# Substitutions in a minibinder against arsenite methyltransferase

Target, arsenite methyltransferase: MEWIERFIEAKLNPIYRAHYALWIHWWPLWRALYSGRNIQRKWEQFSLVKEGQYFLDYGCGTGDFTIPAARIVGKRGKVYALDCFPRQLKIVEKKSRKAGLSNIETILSNNNTGLPDECIDIVWMCDVLHEIEQRRAVLEDIHRVLKKDGILAIHDSMRDKVLSYTTGLFSLTGRDDKLLRFVK

Starting binder, 64 residues: MTKKEQTFELLKAMMFYVIFISGKATPQETSELFSLAFDYEDAEEDDEEILEDLLELMEEIANR

The predicted pose of the binder on its target:
């Protein structure tokens, strides 16, 4: 049975209409909470993303950070967009083609990047680390693929847990309420 | 109101249903829905590829 019929029946319900009206009134708030634009502004503040870099978007989703990163790093740089869901990577590939970007490569993985030692300038993890079961092993692989002067930037509401997972692997070089900037 | 704007009003109502009424979306899927919706809203024209991706995700969640 098609879910659209259930949606249409729900939409006729006065209780649905009242709750939806309240929810849609706050659409700008939902946009602020779920948009990556405020998070992306931190890239300049913490000197994270520069032209010519090799950037790993760990847990890239539909490419909210992949696409802007690819534009910043430019033709001399590259973005690796890693996710464990094929649908996400298909969307990233569509966006890449539509944007005319040729410097994005997708990686389907739930742990190991498969990348060479010391090939990445910056690794970006936004709201991903708390969803990973083998967190330490993932961070050890990230440590391996980062260049000696490479940066790991983690943006996560569970900041204190992020610090505990990185102990002994990375040195903290900068932070705010949710962002942690590390070097090897 | 343009056809794209009418479509987007319907898409937002469908999103509300999928997220709050069906109760089946994971936090990851909720983020994906919002990301696609913002991409659709920000497109200069009715972007059928984004629309298709958004509808496919909503159908996957709702039929779970």
């Amino acid at each position: 049975m098609e879910w659209i019929e259930r949606f249409i029946e729900a939409k006729l319900n006065p209780i649905y209409r009242a709750h939806y009206a309240l929810w849609i009134h706050w659409w700008p708030l939902w946009r602020a909470l779920y948009s990556g634009r405020n998070i992306q502004r931190k890239w300049e503040q913490f000197s994270l993303v520069k032209e010519g870099q090799y950037f790993l978007d760990y847990g890239c989703g539909t490419g909210d950070f992949t696409i802007p990163a690819a534009r910043i790093v430019g033709k001399r740089g590259k973005v690796y967009a890693l996710d464990c869901f094929p649908r996400q990577l298909k969307i990233v590939e569509k966006k890449s083609r539509k944007a005319g970007l040729s410097n994005i490569e997708t990686i389907l993985s739930n742990n190991n990047t498969g990348l060479p030692d010391e090939c990445i300038d910056i690794v970006w993890m936004c709201d991903v680390l708390h969803e990973i079961e083998q967190r330490r092993a993932v961070l050890e692989d990230i440590h391996r693929v980062l260049k000696k002067d490479g940066i790991l930037a983690i943006h996560d509401s569970m900041r204190d847990k992020v610090l505990s997972y990185t102990t002994g692997l990375f040195s903290l070089t900068g932070r705010d309420d949710k962002l942690l900037r590390f070097v090897k | 109101m343009t056809k794209k704007e009418q479509t987007f009003e319907l898409l937002k109502a469908m999103m509300f249903y999928v997220i709050f009424i069906s109760g089946k979306a994971t936090p990851q899927e909720t983020s994906e829905l919002f990301s696609l919706a913002f991409d659709y809203e920000d497109a200069e024209e009715d972007d059928e590829e984004i629309l298709e991706d958004l509808l496919e995700l909503m159908e996957e969640i709702a039929n779970r």

The binder's first helix lay against an aromatic stretch of the target, including Trp3, Phe7, Tyr16, Tyr20, Trp23 and Trp27. Its second and third helices reached the target's basic Arg31, Arg87, Lys94, Lys95 and Lys98. All structures and binding changes here were predicted, not measured.

## 1. F38Y/D42N/D47E/E59D

Binder Phe38 lay against target Trp27, Arg31, Tyr34 and Ser35. Binder Asp42 and Asp47 paired with target Arg31 and Lys98, and binder Glu59 touched target Trp3. Honestly, this mutant looked like a step backward in prediction. It had no reliable pose to explain why.

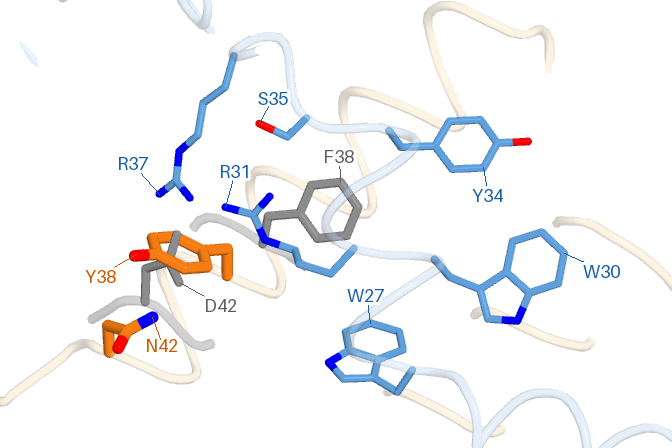
F38Y and D42N near target Trp27, Arg31 and Tyr34, with old side chains gray, new ones orange and target residues blue. The close-ups each come from a single predicted structure, whose polar contacts are dashed; only those that persist from model to model count as bonds in the text.

## 2. E49D

Binder Glu49 formed a salt bridge with target Lys98. Set against the parent sequence, the variant was indistinguishable in predicted binding. Aspartate kept that bridge and touched target Lys94, suggesting that a shorter acid sufficed. It was not carried forward.

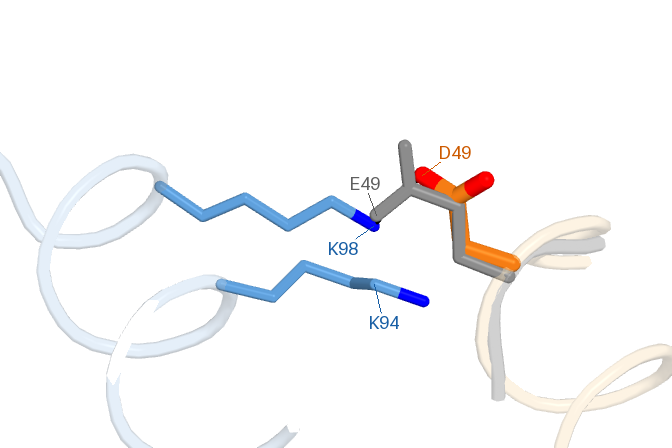
E49D beside target Lys94 and Lys98.

## 3. E9D/E41K

Binder Glu9 grazed target Tyr20, while binder Glu41 hydrogen-bonded to target Trp27 and paired with Arg31. Modeling suggested that the binder lost affinity. The pose was uncertain. Lysine may have repelled target Arg31, but neither substitution was tested alone.

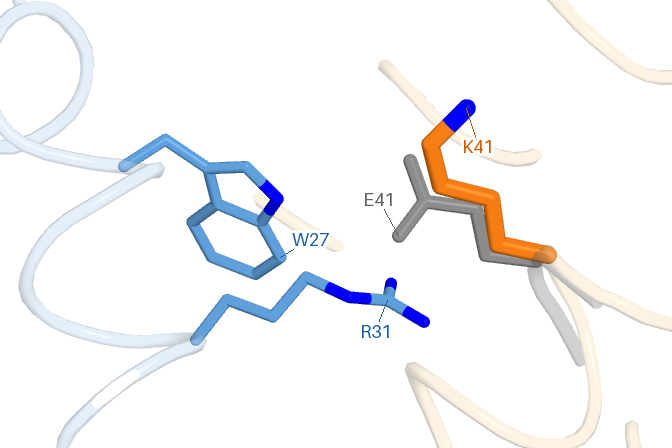
E41K beside target Trp27 and Arg31.

## 4. E49Y

Here a ring replaced binder Glu49, the partner of target Lys98. Under E49Y, predicted affinity held steady, and the parent sequence stayed. Tyrosine rested against target Lys94 and Lys98, so packing perhaps offset the salt bridges lost from binder positions 47 and 49.

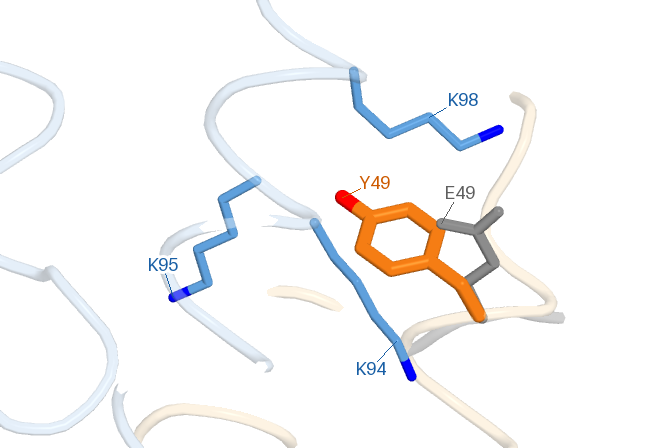
E49Y near target Lys94, Lys95 and Lys98.

## 5. F8V/E9A/F16V/E60R

Binder Phe16 sat among target Tyr16, His19, Tyr20 and Trp23. Binder Phe8, Glu9 and Glu60 respectively touched target Trp27, grazed Tyr20 and paired with Arg87. The modeled mutant looked like a step backward. No dependable pose emerged, though lost aromatic packing and repulsion from target Arg87 were plausible causes.

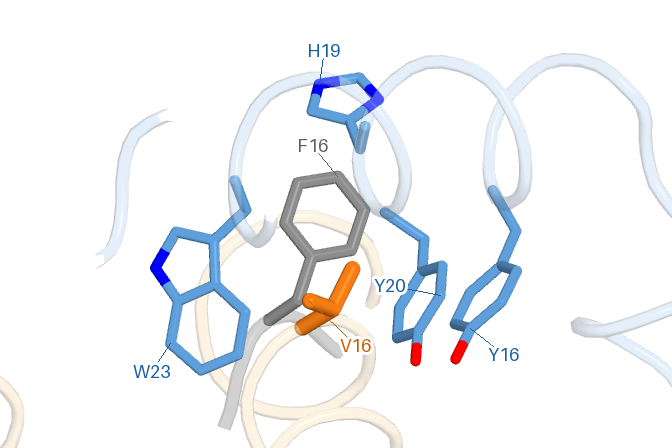
F16V among target Tyr16, His19, Tyr20 and Trp23.

## 6. F16A/E59R

This candidate changed binder Phe16, in that same aromatic cluster, and Glu59, which touched target Trp3. Compared with the parent sequence, its predicted binding was inferior. Alanine reached only target Trp23, while arginine touched target Met1 and Trp3. The missing ring was a likely cause, although the pair did not isolate it.

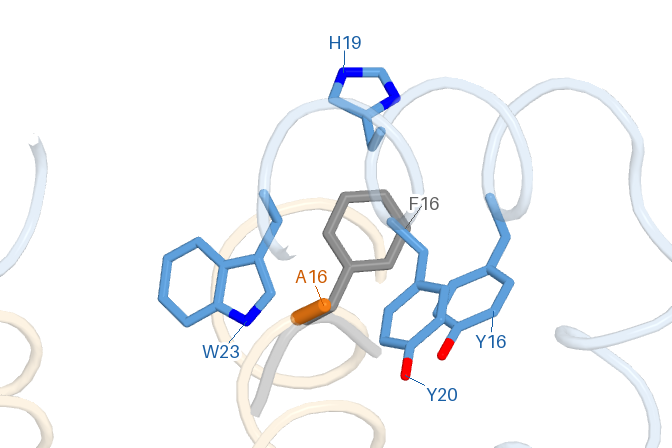
F16A among target Tyr16, His19, Tyr20 and Trp23.

## 7. F8V/F16S/E41N/L57E

Binder Phe8 and Phe16 met the target's aromatic stretch, binder Glu41 held target Trp27 and Arg31, and binder Leu57 skimmed target Arg87. Modeling suggested a large loss of affinity. The candidate could not be placed reliably, but removing two rings and a salt bridge together may have stripped away too much.

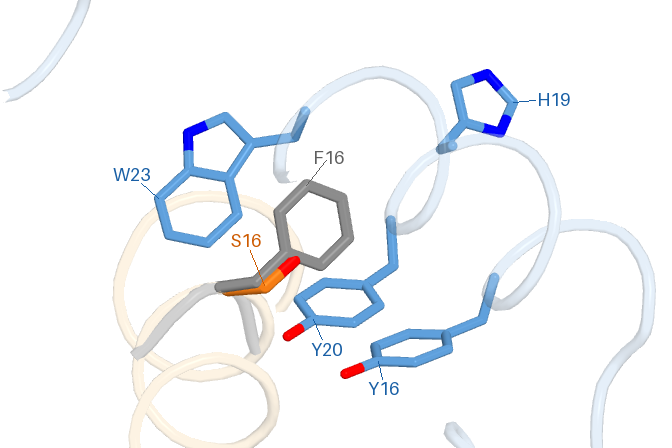
F16S, overlaid on the parent sequence's pose, among target Tyr16, His19, Tyr20 and Trp23.

## 8. A13G/Q28R/D47E/M58S

Binder Ala13 touched target Phe7 and Tyr20, with a backbone hydrogen bond to Tyr16. Binder Gln28 grazed target Gln88 and Glu131, while binder Asp47 and Met58 met target Lys98 and Trp3. Under these substitutions, computed affinity held steady, and none was kept.

Glycine retained only the backbone bond, glutamate lost the salt bridge, and serine still touched target Trp3. Arginine paired with target Asp83, possibly compensating.

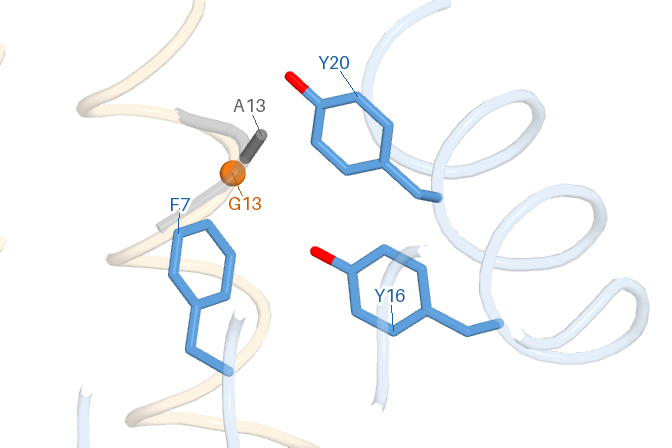
A13G beside target Phe7, Tyr16 and Tyr20.

## 9. N63V

Binder Asn63, near the chain's end, only brushed target Trp3 and Arg6. Honestly, the prediction looked like a wash, leaving the parent sequence in place. Valine hardly reached target Trp3 either, so this position probably contributed little.

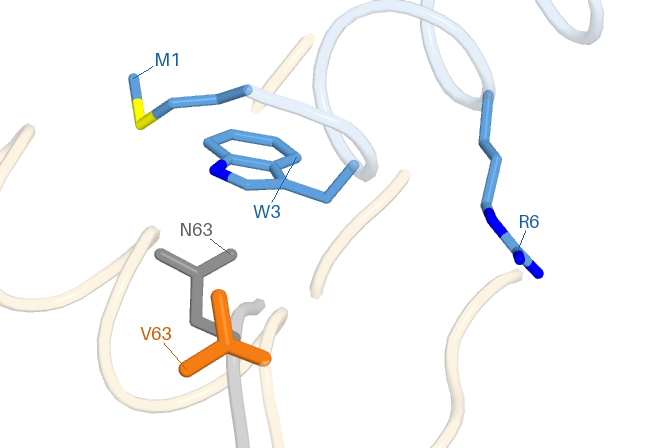
N63V near target Met1, Trp3 and Arg6.

## 10. F38S

Binder Phe38, on the second helix, contacted target Trp27, Arg31, Tyr34 and Ser35. Against the parent sequence, the variant's predicted binding was indistinguishable, and it was set aside. Serine hydrogen-bonded to target Arg31, and binder Met15 picked up target Trp27. Such replacement contacts may have made the ring dispensable.

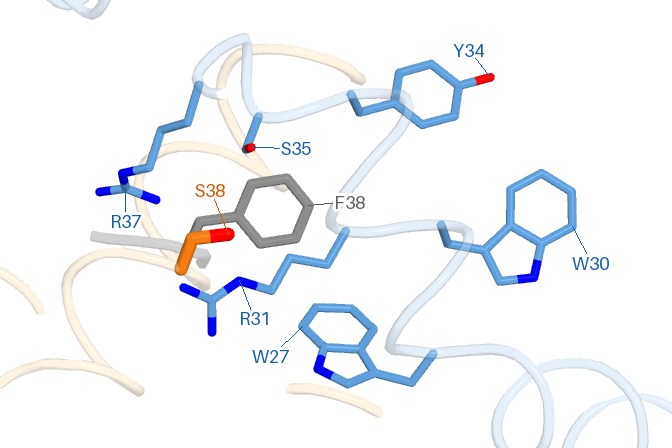
F38S near target Trp27, Arg31, Tyr34 and Ser35.

## 11. A13W

Binder Ala13, on the first helix, offered just a methyl group to target Phe7 and Tyr20, plus its backbone bond to Tyr16. Modeling suggested that, upon A13W, the binder gained affinity, and this became the parent sequence.

Tryptophan reached target Phe7, Lys11, Tyr16, Arg17 and Tyr20. Its broad indole probably filled space that alanine had left open, among rings and long basic side chains that suit an aromatic face.

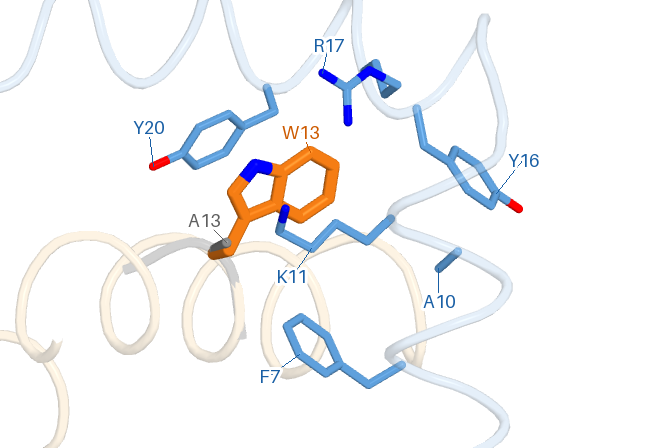
A13W among target Phe7, Lys11, Tyr16, Arg17 and Tyr20.

## 12. E32M/E49W

In the new parent sequence, binder Glu32 touched target Gly61, Thr62 and Gln88 and sat near the likewise negative Asp83. Binder Glu49 only grazed target Arg97 and Lys98. Under E32M/E49W, predicted affinity went up, and both were carried forward.

Methionine nestled against target Thr62, Arg87, Gln88 and Ile91, while tryptophan lay along target Lys94, Lys95 and Lys98. Relief of repulsion, added packing or both could have been responsible.

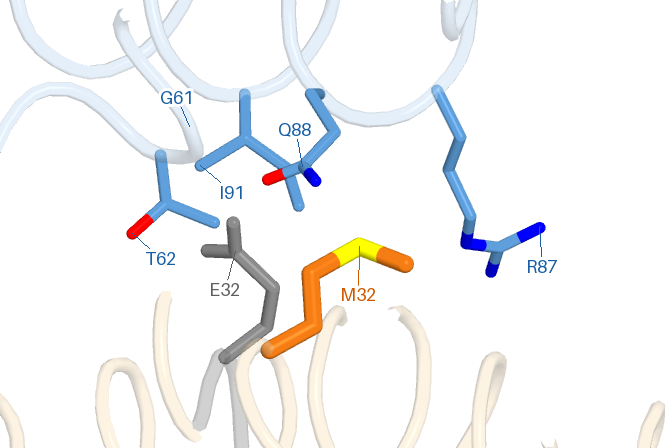
E32M near target Thr62, Arg87, Gln88 and Ile91.

## 13. S35L/D42Y

Binder Ser35 hydrogen-bonded to target Thr62 and Asp64, and binder Asp42 bridged target Arg31 and Arg37. This mutant looked like a step backward in the model. Leucine touched target Tyr34 and Thr62 without those hydrogen bonds. Tyrosine contacted both arginines and hydrogen-bonded to target Arg31, but carried no charge. The added bulk apparently did not repay the lost polar interactions.

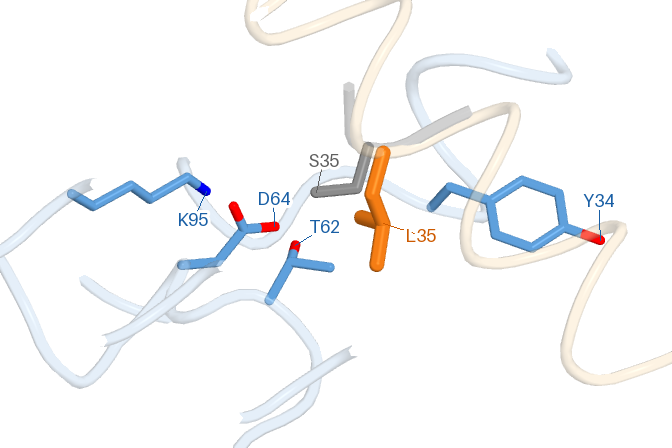
S35L near target Tyr34, Thr62 and Asp64.

## 14. E59D

Binder Glu59 leaned on target Trp3. Set against the parent sequence, the variant showed about the same computed binding and was not kept. Aspartate hydrogen-bonded to that tryptophan instead, plausibly an even trade.

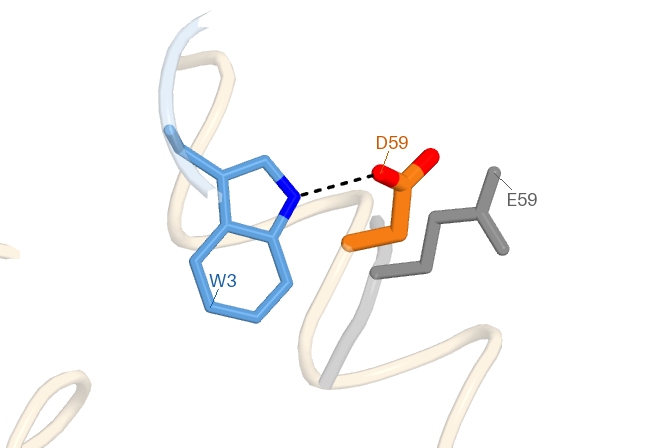
E59D beside target Trp3.

## 15. L10I/F34Y/F38I/D42E

Binder Leu10 touched target Phe7, and binder Phe34 sat among target Trp23, Trp27, Trp30 and Tyr34. Binder Phe38 covered target Trp27, Arg31 and Tyr34, while binder Asp42 bridged target Arg31 and Arg37. Modeling suggested a gain in affinity, and all four substitutions entered the parent sequence.

Binder Tyr34 kept the ring contacts and added a hydrogen bond to target Trp23, an appealing explanation that was never isolated. Binder Ile38 met target Arg31, Tyr34 and Ser35, binder Glu42 paired only with target Arg37, and binder Ile10 scarcely reached target Phe7.

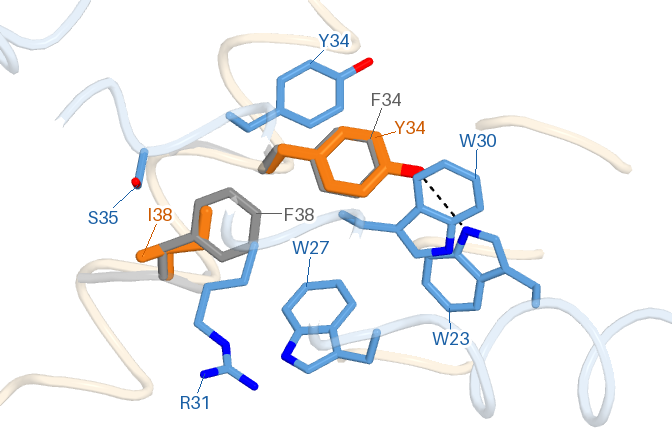
F34Y and F38I among target Trp23, Trp27, Trp30, Arg31 and Tyr34.

## 16. W13D/I21E/Y34F/I38F

Binder Trp13 occupied the site around target Phe7 and Tyr20, and binder Ile21 touched target Tyr16. Binder Tyr34 and Ile38, beside target Trp23 and Arg31 respectively, reverted to phenylalanine. Under these substitutions, predicted affinity went down sharply.

Aspartate paired with target Lys11 but lost Arg17, glutamate still touched target Tyr16, and the hydrogen bond to target Trp23 vanished. Since earlier parent sequences carried both phenylalanines, losing the indole and placing acids against aromatic surface seemed the likelier causes.

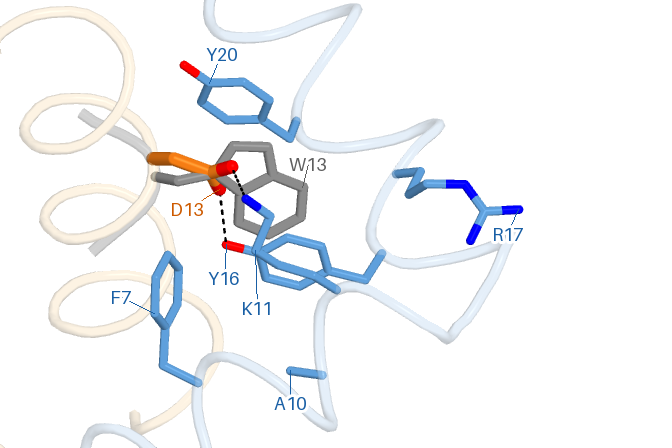
W13D among target Phe7, Lys11, Tyr16, Arg17 and Tyr20.

## The final design and what the target wants

Candidate 15 was the best overall. It carried L10I/A13W/E32M/F34Y/F38I/D42E/E49W, had a confidently modeled interface, and was predicted to bind far better than the start.

Final binder: MTKKEQTFEILKWMMFYVIFISGKATPQETSMLYSLAIDYEEAEEDDEWILEDLLELMEEIANR

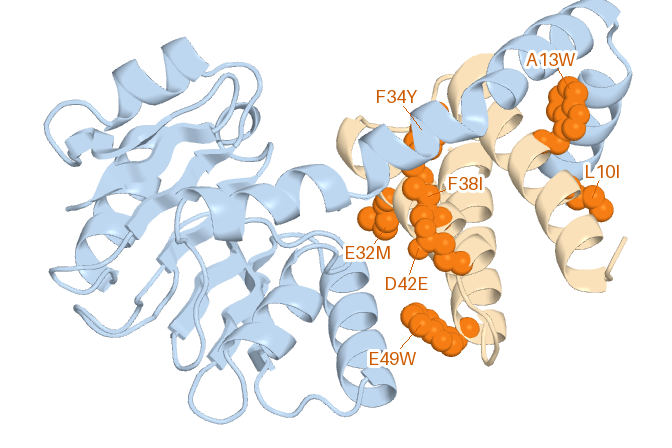
The final complex, with the target pale blue, the binder pale orange and side chains that differ from the start as orange spheres.

The predictions favored large rings against the target's aromatic stretch: tryptophan at binder position 13, the only gain isolated to one substitution, along with Phe16 and Tyr34. Binder Tyr17 also sat in this interface but was never varied. Methionine at binder position 32 and tryptophan at 49, facing the target's lysines, were favored as a pair. Binder position 38 did not need a ring, and 59 and 63 tolerated the single changes tried.

On evidence from combined substitutions, the predictions also favored a small hydrogen-bonding residue at binder position 35 and acids at 41 and 42, facing target Arg31 and Arg37. They disfavored candidates that removed those polar partners, shrank binder Phe16, or put acids at binder positions 13 and 21.